# Changes to a nanobody against a MerR family regulator

The starting design was a 124-residue nanobody that sat against the helices of its target, a MerR family transcriptional regulator from Pseudomonadota. All structures and outcomes here were computed by a model, and none was measured.

Target sequence: MTTHIAEGVWLNTSDICSFDHLVEVSGLTRDDLSDLIEAGIIEPSNQDPGNYFFYTHCIVIARTARRLRDDFELDSHGLALTLKLLDRIDRLETELADAQARLGMSRHAGR

Starting nanobody: QVQLVESGGGLVQAGGSLRLSCAASRRLFGLYIRAWFRQAPGKEREFVAKINSRDGSTTYGDSVKGRFTISRDNAEYLVYLQMDSLKPEDTAVYYCAAAYSFVDSDDEYDYLYWGQGTQVTVSS

Here is the predicted structure of the unmutated complex.
């Protein structure tokens, strides 16, 4: 029986990449990436700081960060702050949507 | 979990039309670049069209230019893909994706959020 492998984009697999590879494909400096890791914006797949690896979705985050840095000419601290604020807004928008859904259920039941 | 939901896919004869919709399940602040990608079996995901939902500017992939139209309804958080003059080669799963407004790209690896996809099948 012949096994057919569904074609996917290279970055859609569950592959991991090294810190050096993430630097290469993202266009960020090592210092930029180190600051994003320290700030919790990018999370390594492992707990060995001397030899970090990353899931491929980190490439999307790092490339987004590079474009943000370039378009607004941010330094490392400005970049990390901006990305944390965007993440916080996204979490708040999720919480708001959840609260609105619960309110709709309450209104339906009692108003 | 899923922030984007596609709808409107289905089976249609060659030469026909379909309109796909992409709805955001909640506000996606700053993610004003919305795009359609498609993937046929055995092929890589292909850029179809994008729109900047703030200013309405659009870009199309070469294979669909002149036949497909991307548009928006910001009051309802909707993006549409009108597909006219459909060909069997347009058969694919169509994905909606979102990126921040400072991203101007047709590279799928620049898009942060993706829908689950909707099947479009064009028969001869």
């Amino acid at each position: 029986m012949t096994t057919h492998i569904a074609e996917g984009v290279w970055l859609n697999t569950s592959d991991i990449c090294s810190f050096d590879h993430l630097v290469e494909v993202s266009g960020l400096t090592r210092d930029d990436l180190s600051d994003l890791i320290e700030a919790g914006i990018i999370e390594p797949s492992n707990q060995d700081p001397g030899n970090y690896f990353f899931y491929t979705h980190c490439i999307v985050i790092a490339r987004t960060a590079r474009r943000l840095r370039d378009d607004f000419e941010l330094d490392s601290h400005g970049l990390a702050l901006t990305l944390k604020l965007l993440d916080r807004i996204d979490r708040l928008e999720t919480e708001l949507a959840d609260a609105q859904a619960r309110l709709g259920m309450s209104r339906h039941a009692g108003r | 979990q899923v922030q984007l939901v596609e709808s409107g896919g289905g089976l249609v004869q060659a030469g026909g039309s379909l309109r796909l919709s992409c709805a955001a399940s909640r506000r996606l602040f700053g993610l004003y670049i919305r795009a359609w990608f498609r993937q046929a079996p055995g092929k890589e995901r292909e850029f179809v069209a994008k729109i900047n939902s703030r200013d309405g500017s659009t870009t199309y992939g070469d294979s669909v230019k002149g036949r497909f139209t991307i548009s928006r309804d910001n009051a309802e958080y909707l993006v549409y893909l009108q597909m006219d003059s459909l060909k069997p080669e347009d058969t694919a799963v169509y994905y909606c994706a979102a990126a921040y407004s400072f991203v101007d790209s047709d590279d799928e690896y620049d898009y942060l959020y993706w829908g689950q996809g909707t099947q479009v099948t064009v028969s001869s």

Numbering runs sequentially along each chain, not by an antibody scheme, and residues are the nanobody's unless marked as the target's. CDR1 met an acidic patch around target Asp90 and Glu93. CDR3 laid Tyr100 and Phe102 on a largely nonpolar surface around target Thr64, Leu68 and Leu86, while its aspartates paired with target Arg63 and Arg67. Each round changed the current lead, initially this design, and was compared with it.

## Round 1: R26K + F29M + V103W + S105V

Arg26 formed a salt bridge with target Asp90 and lay along target Glu93, Thr94 and Ala97. Phe29 packed against target Ile89, Val103 rested on target Arg67, and Ser105 grazed that arginine. Predicted binding was sharply reduced, with no reliable pose. Lysine keeps arginine's charge but offers fewer hydrogen bonds, one possible cause among four changes.

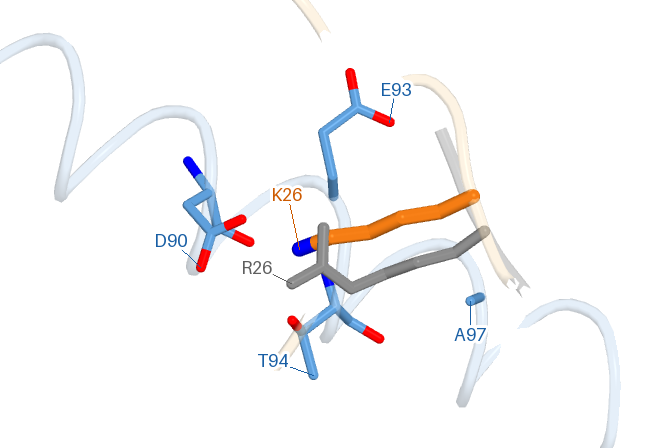
R26K on the earlier pose beside target Asp90, Glu93, Thr94 and Ala97, with the old side chain gray, the new one orange and target residues blue. Throughout, dashed lines are the polar contacts of just the one model drawn; the text counts only contacts that most of the models share.

## Round 2: R27N + F102M + E108Y + Y111E

Arg27 paired with target Glu93, and Phe102 contacted target Thr64, Arg67, Leu68 and Phe72. Glu108 and Tyr111 only brushed the target. The variant was predicted to bind far more weakly and could not be placed with confidence. Losing both a salt bridge and an aromatic ring may explain this.

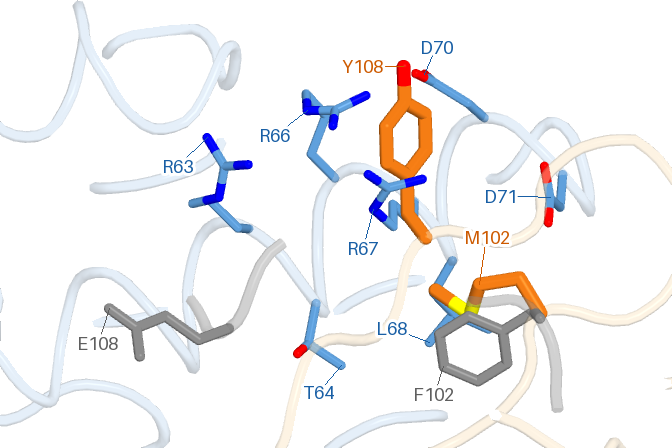
F102M and E108Y on the earlier pose, near target Arg63, Thr64, Arg67 and Leu68.

## Round 3: F29S + D107N + Y109L

Phe29 leaned on target Ile89, Asp107 paired with target Arg63, and Tyr109 skimmed target Asn12, Val60 and Arg63. Predicted affinity was higher, and this became the current lead.

In a shifted pose, Ser29 hydrogen-bonded to target Glu93 through both side chain and backbone, and Arg26 gained a salt bridge to that glutamate. Leu109 settled against target Ile59 and Arg63. These gains apparently outweighed the salt bridge that Asn107 gave up.

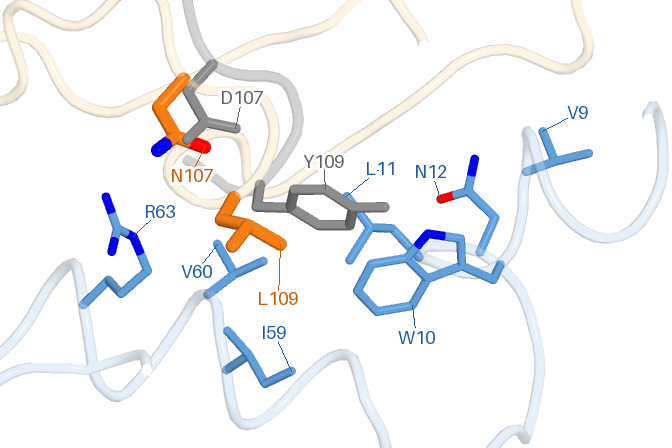
Y109L and D107N near target Trp10, Ile59, Val60 and Arg63.

## Round 4: R27L + D104H

Arg27 lay against target Glu93, while Asp104 made slight contact with target Arg67. The pair was expected to hurt badly, and no dependable pose emerged. Each change removed a charge opposite to that of its target neighbour, which may have mattered.

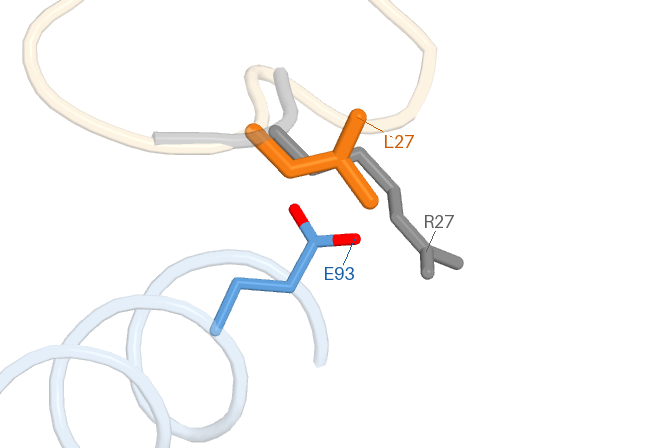
R27L on the earlier pose beside target Glu93.

## Round 5: R26E + F102Y

Arg26 bridged target Asp90 and Glu93, and Phe102 sat against target Thr64, Leu68 and Phe72. Predicted affinity was much lower, with the placement uncertain. A glutamate facing two acids would probably be repelled, though the tyrosine could also have contributed.

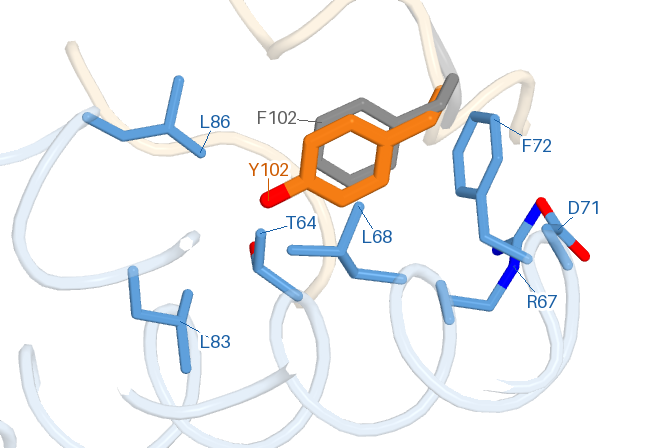
F102Y on the earlier pose among target Thr64, Leu68, Asp71 and Phe72.

## Round 6: S29G + F102W + L109I

Ser29 hydrogen-bonded to target Glu93, Phe102 occupied the patch around target Leu68, and Leu109 touched target Ile59 and Arg63. Together the changes were predicted to be very damaging, leaving no credible pose. Glycine lacks serine's hydroxyl, and the other two replacements may have fitted poorly.

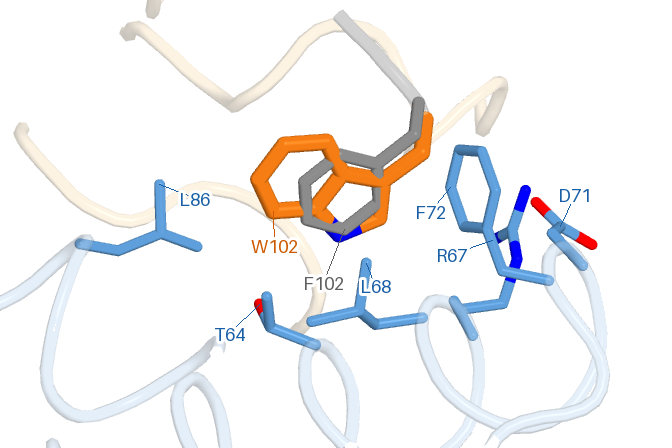
F102W on the earlier pose near target Thr64, Leu68, Phe72 and Leu86.

## Round 7: Y100L + L109D + L112I

Tyr100 covered target Thr64 and Leu86, Leu109 met target Ile59 and Arg63, and Leu112 rested on target Val60. Predicted binding fell steeply, and the model found no convincing pose. Three packing contacts were disturbed at once, so the cause was unresolved.

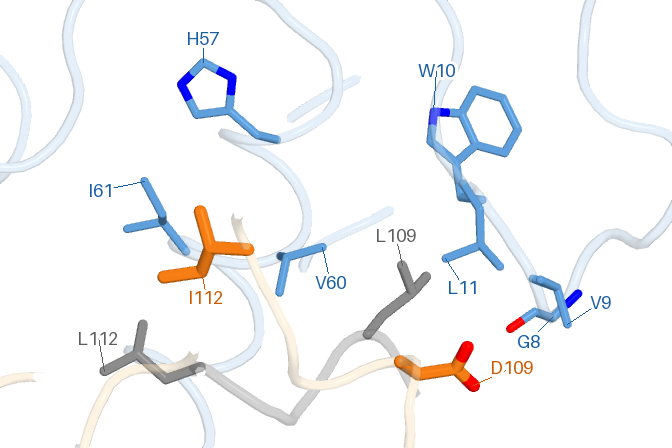
L109D and L112I with target Val9, Trp10, Leu11 and Val60.

## Round 8: L28P + Y100D + N107L

Leu28 and Asn107 lightly touched target Glu93 and Arg63 respectively, while Tyr100 packed against target Thr64 and Leu86. Much weaker binding was predicted, without a trustworthy pose. Aspartate is a poor partner for leucine, and proline may have distorted CDR1.

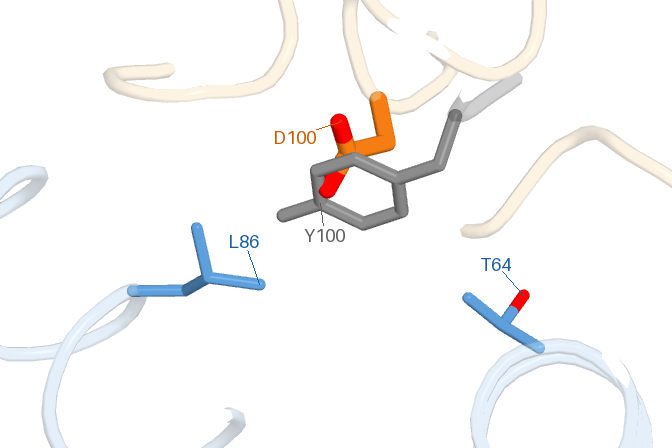
Y100D with target Thr64 and Leu86.

## Round 9: R27N + S105E + L109P

Arg27 contacted target Glu93, Ser105 grazed target Arg67, and Leu109 lay on target Ile59 and Arg63. This set was expected to hurt greatly and gave no clear placement. Proline could have bent CDR3 away from its packing site, although Arg27 was lost too.

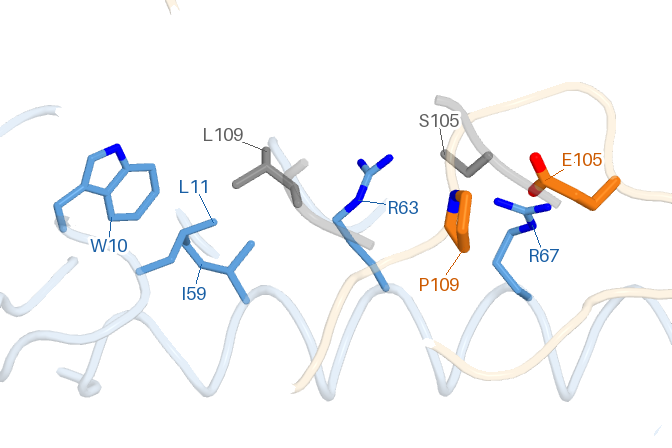
L109P and S105E on the earlier pose near target Ile59, Arg63 and Arg67.

## Round 10: Y100F + D104Y + S105N + D110E

Tyr100 rested on target Thr64 and Leu86. Asp104 and Ser105 brushed target Arg67, and Asp110 bridged target Arg63 and Arg67. Predicted affinity dropped heavily, and the pose was undetermined. Glutamate's extra length may have misplaced the charge at 110, but no change was isolated.

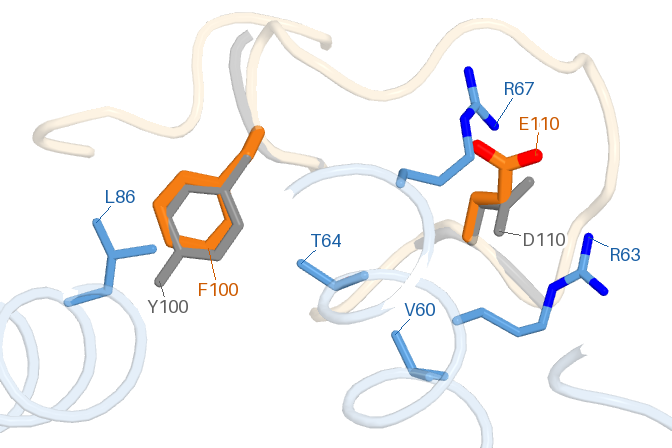
D110E and Y100F on the earlier pose with target Arg63, Thr64, Arg67 and Leu86.

## Round 11: V103L + L112K

Val103 by now only skimmed target Arg67, and Leu112 packed against target Val60. The variant was predicted to bind more tightly and became the current lead.

The pose moved. Leu103 lay along target Arg67 and hydrogen-bonded to it through the backbone, while Lys112 formed a salt bridge with target Asp90. That aspartate gained hydrogen bonds from Tyr32 and Tyr100 but lost one from Tyr113. Ser29's backbone bond and Phe102's contact with target Phe72 also disappeared. Leucine's longer reach and lysine's charge could each have helped.

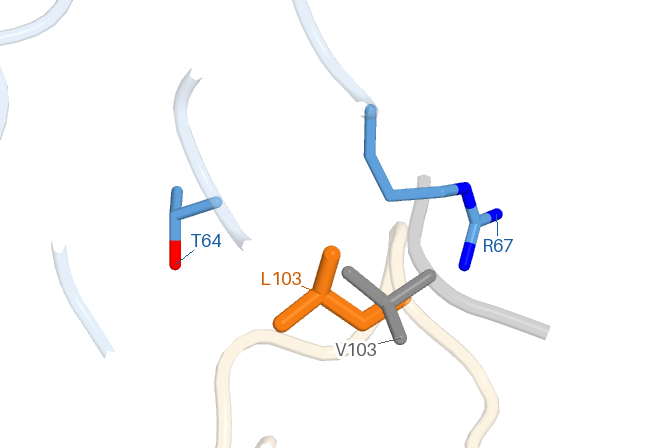
V103L beside target Thr64 and Arg67.

## Round 12: L31I + N52D

Leu31 grazed target Ile89, and Asn52 in CDR2 had no consistent target contact. Predicted binding was essentially unchanged, so the current lead stayed. Despite a shifted pose, Ile31 only brushed target Leu86 and Ile89 and Asp52 found no partner, suggesting that both were peripheral.

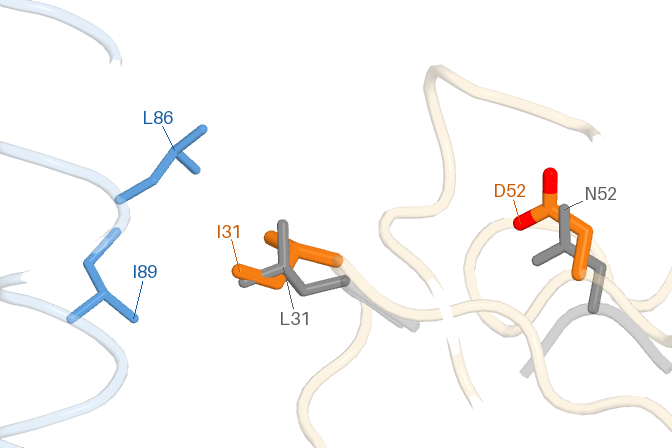
L31I and N52D, with target Leu86 and Ile89.

## Round 13: R26S + L103D + L109R

Arg26 paired with target Asp90 and Glu93, Leu103 lay along target Arg67, and Leu109 met target Ile59 and Arg63. The combination was predicted to be severely damaging, and no pose was reliable. Serine cannot form salt bridges, and Arg109 may have repelled target Arg63.

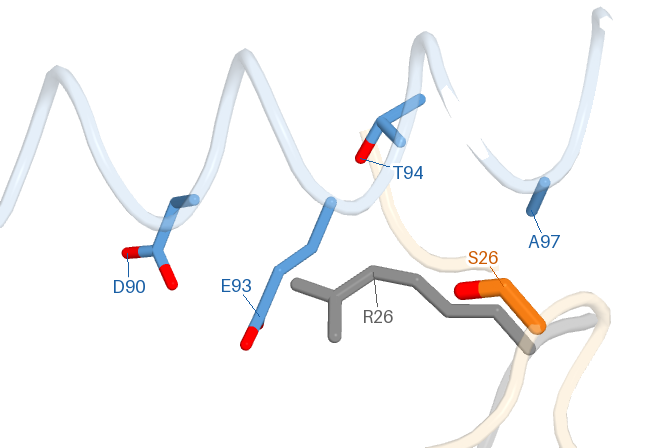
R26S on the earlier pose beside target Asp90, Glu93, Thr94 and Ala97.

## Round 14: L31I + Y32F + Y100W + D110R

Leu31 skimmed target Ile89. Tyr32 and Tyr100 hydrogen-bonded to target Asp90, Tyr100 also covered target Thr64 and Leu86, and Asp110 paired with target Arg63. Predicted binding was greatly reduced, with no secure placement. L31I had been tolerated in round 12, so the charge reversal and the two lost hydroxyls were likelier causes.

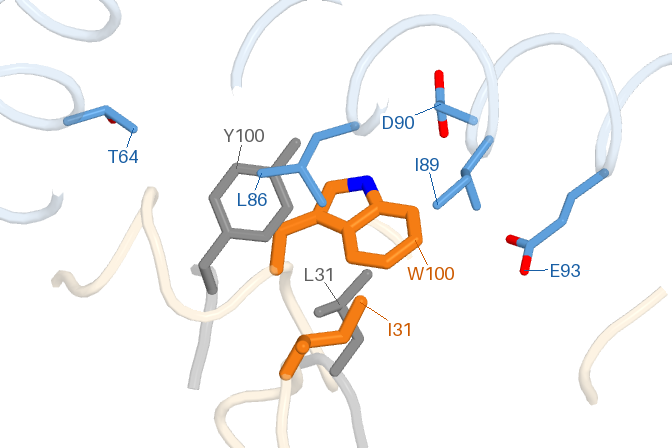
Y100W and L31I with target Thr64, Leu86, Ile89 and Asp90.

## Round 15: F102Y + Y113F

Phe102 packed against target Thr64, Leu68 and Leu86, with a backbone hydrogen bond to target Arg67. Tyr113 lightly touched target Asp90. Predicted affinity was far lower.

In an altered pose, Tyr102 hydrogen-bonded to target Asp71 and touched target Leu68 and Phe72, but lost its other contacts. Phe113 made no steady contact. The added hydroxyl may have drawn the ring at 102 out of its seat.

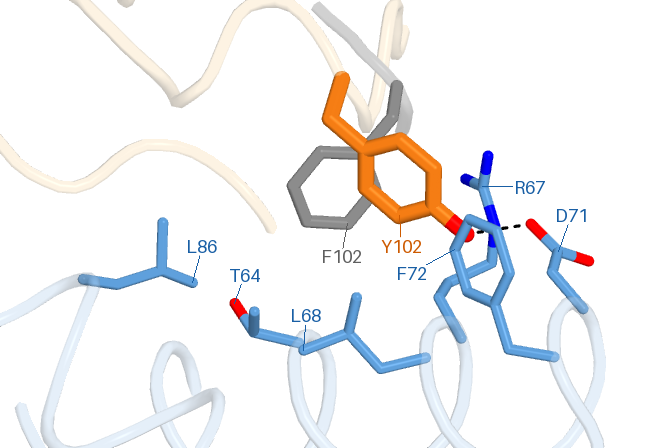
F102Y among target Thr64, Arg67, Leu68, Asp71, Phe72 and Leu86.

## Round 16: L28S + G30I + L31I + S101A

Leu28, Gly30 and Ser101 had no steady target contacts, and Leu31 grazed target Ile89. Predicted binding improved, making this the current lead.

The pose shifted, and Ile30 packed against target Leu86 and Ile89. Ser28 and Ile31 made only light contacts, and Ala101 no steady ones. Gln1 reached target Thr94, Arg26 bonded to the backbone of target Asp90, and Ser29 regained its backbone bond. Tyr32, Tyr100 and Lys112 lost their bonds to target Asp90. Covering nonpolar surface with Ile30 was a plausible, though unisolated, source of the gain.

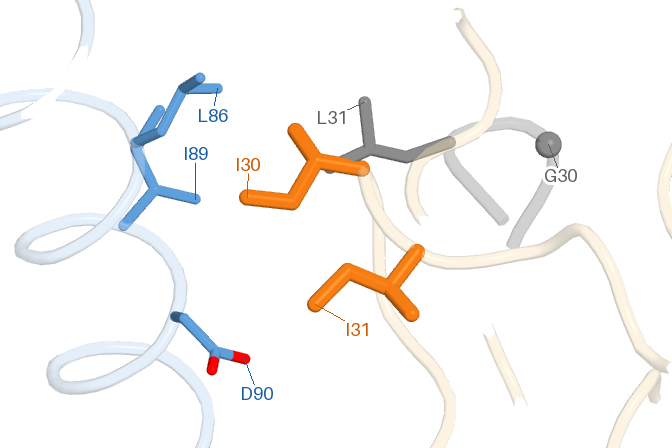
G30I and L31I near target Leu86, Ile89 and Asp90, with the old binder laid onto the new pose.

## Round 17: Y100D + Y111D

Tyr100 sat on target Thr64 and Leu86, and Tyr111 brushed target Val60. The variant was predicted to bind much more weakly and lacked a convincing pose. Replacing rings with charges beside nonpolar surface was the probable cost.

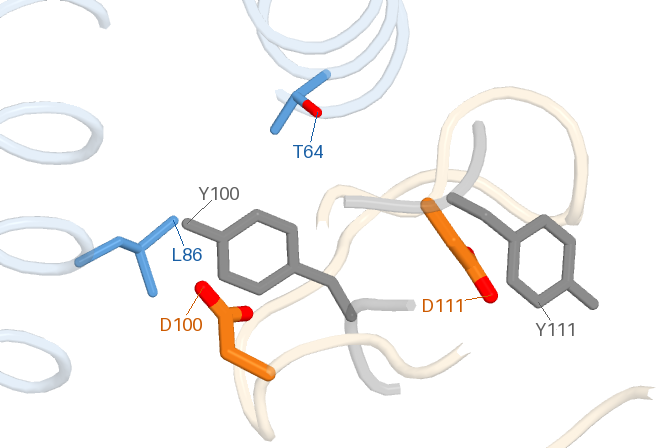
Y100D and Y111D on the earlier pose, with target Thr64 and Leu86.

## Round 18: I33L + E108P

Neither Ile33 nor Glu108 touched the target consistently. The changes were predicted to be advantageous and were carried into the current lead.

The new residues made no steady contacts either. Gln1 traded packing against target Thr94 for a backbone hydrogen bond, and Phe102 lost touch with target Leu86. The contacts did not explain the gain, though proline may have stiffened CDR3.

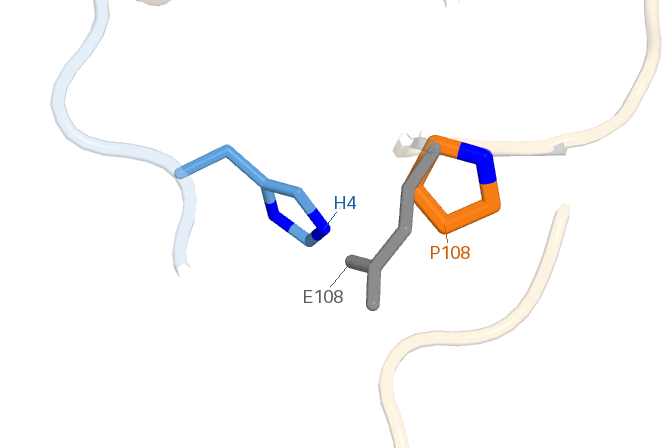
E108P with target His4.

## Round 19: S29K + Y100F + N107D

Ser29 hydrogen-bonded to target Glu93 through side chain and backbone, Tyr100 covered target Thr64 and Leu86, and Asn107 grazed target Arg63. Predicted binding was reduced, and the current lead stood.

Lys29 kept only the backbone bond, while Phe100 preserved the packing. Asp107 restored its salt bridge, Ser28 bonded to target Glu93, and Leu109 reached target Trp10. Losing the serine or tyrosine hydroxyl may have outweighed these additions, but the contacts left that uncertain.

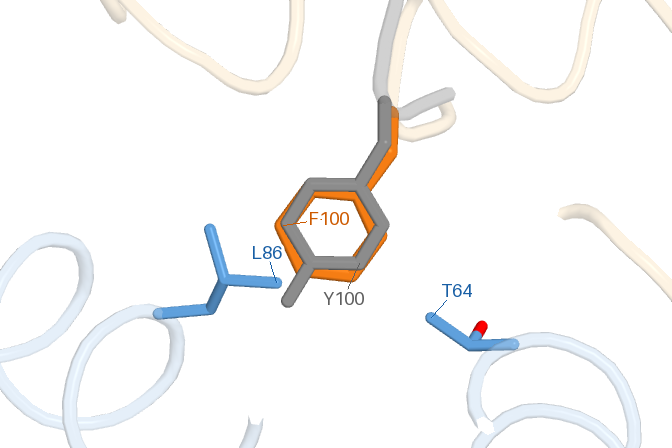
Y100F beside target Thr64 and Leu86.

## The final design

The best design came from round 18 and also carried the changes from rounds 3, 11 and 16. It was predicted to bind far more tightly than the start, with a confidently modelled interface.

Final nanobody: QVQLVESGGGLVQAGGSLRLSCAASRRSSIIYLRAWFRQAPGKEREFVAKINSRDGSTTYGDSVKGRFTISRDNAEYLVYLQMDSLKPEDTAVYYCAAAYAFLDSDNPLDYKYWGQGTQVTVSS

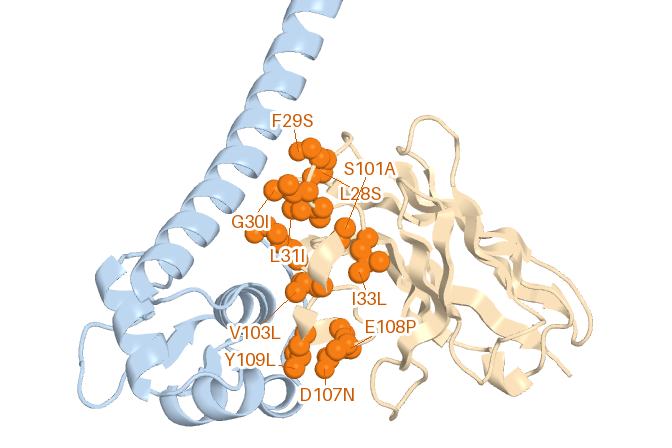
The final complex, with the target pale blue, the nanobody pale orange and side chains that differ from the start as orange spheres.

## What this target wants

At the acidic patch of target Asp90 and Glu93, the predictions favored positive charge and hydrogen-bond donors: arginine at 26, a small hydroxyl at 29 and tyrosine at 113. On the surface formed by target Thr64, Leu68, Leu86 and Ile89, they favored isoleucine at 30, tyrosine at 100 and phenylalanine at 102. Around target Arg63 and Arg67, they favored leucines at 103 and 109 for packing and aspartate at 110 for a salt bridge.

Every variant that replaced Arg26, Arg27, Tyr100, Phe102, Leu109 or Asp110 had lower predicted affinity, even with similar side chains, although each carried other changes too. The predictions argued against reversing paired charges, putting acids on nonpolar surface and enlarging the ring at 102. They favored keeping those anchors and adding packing from neighbouring loop positions that had little contact.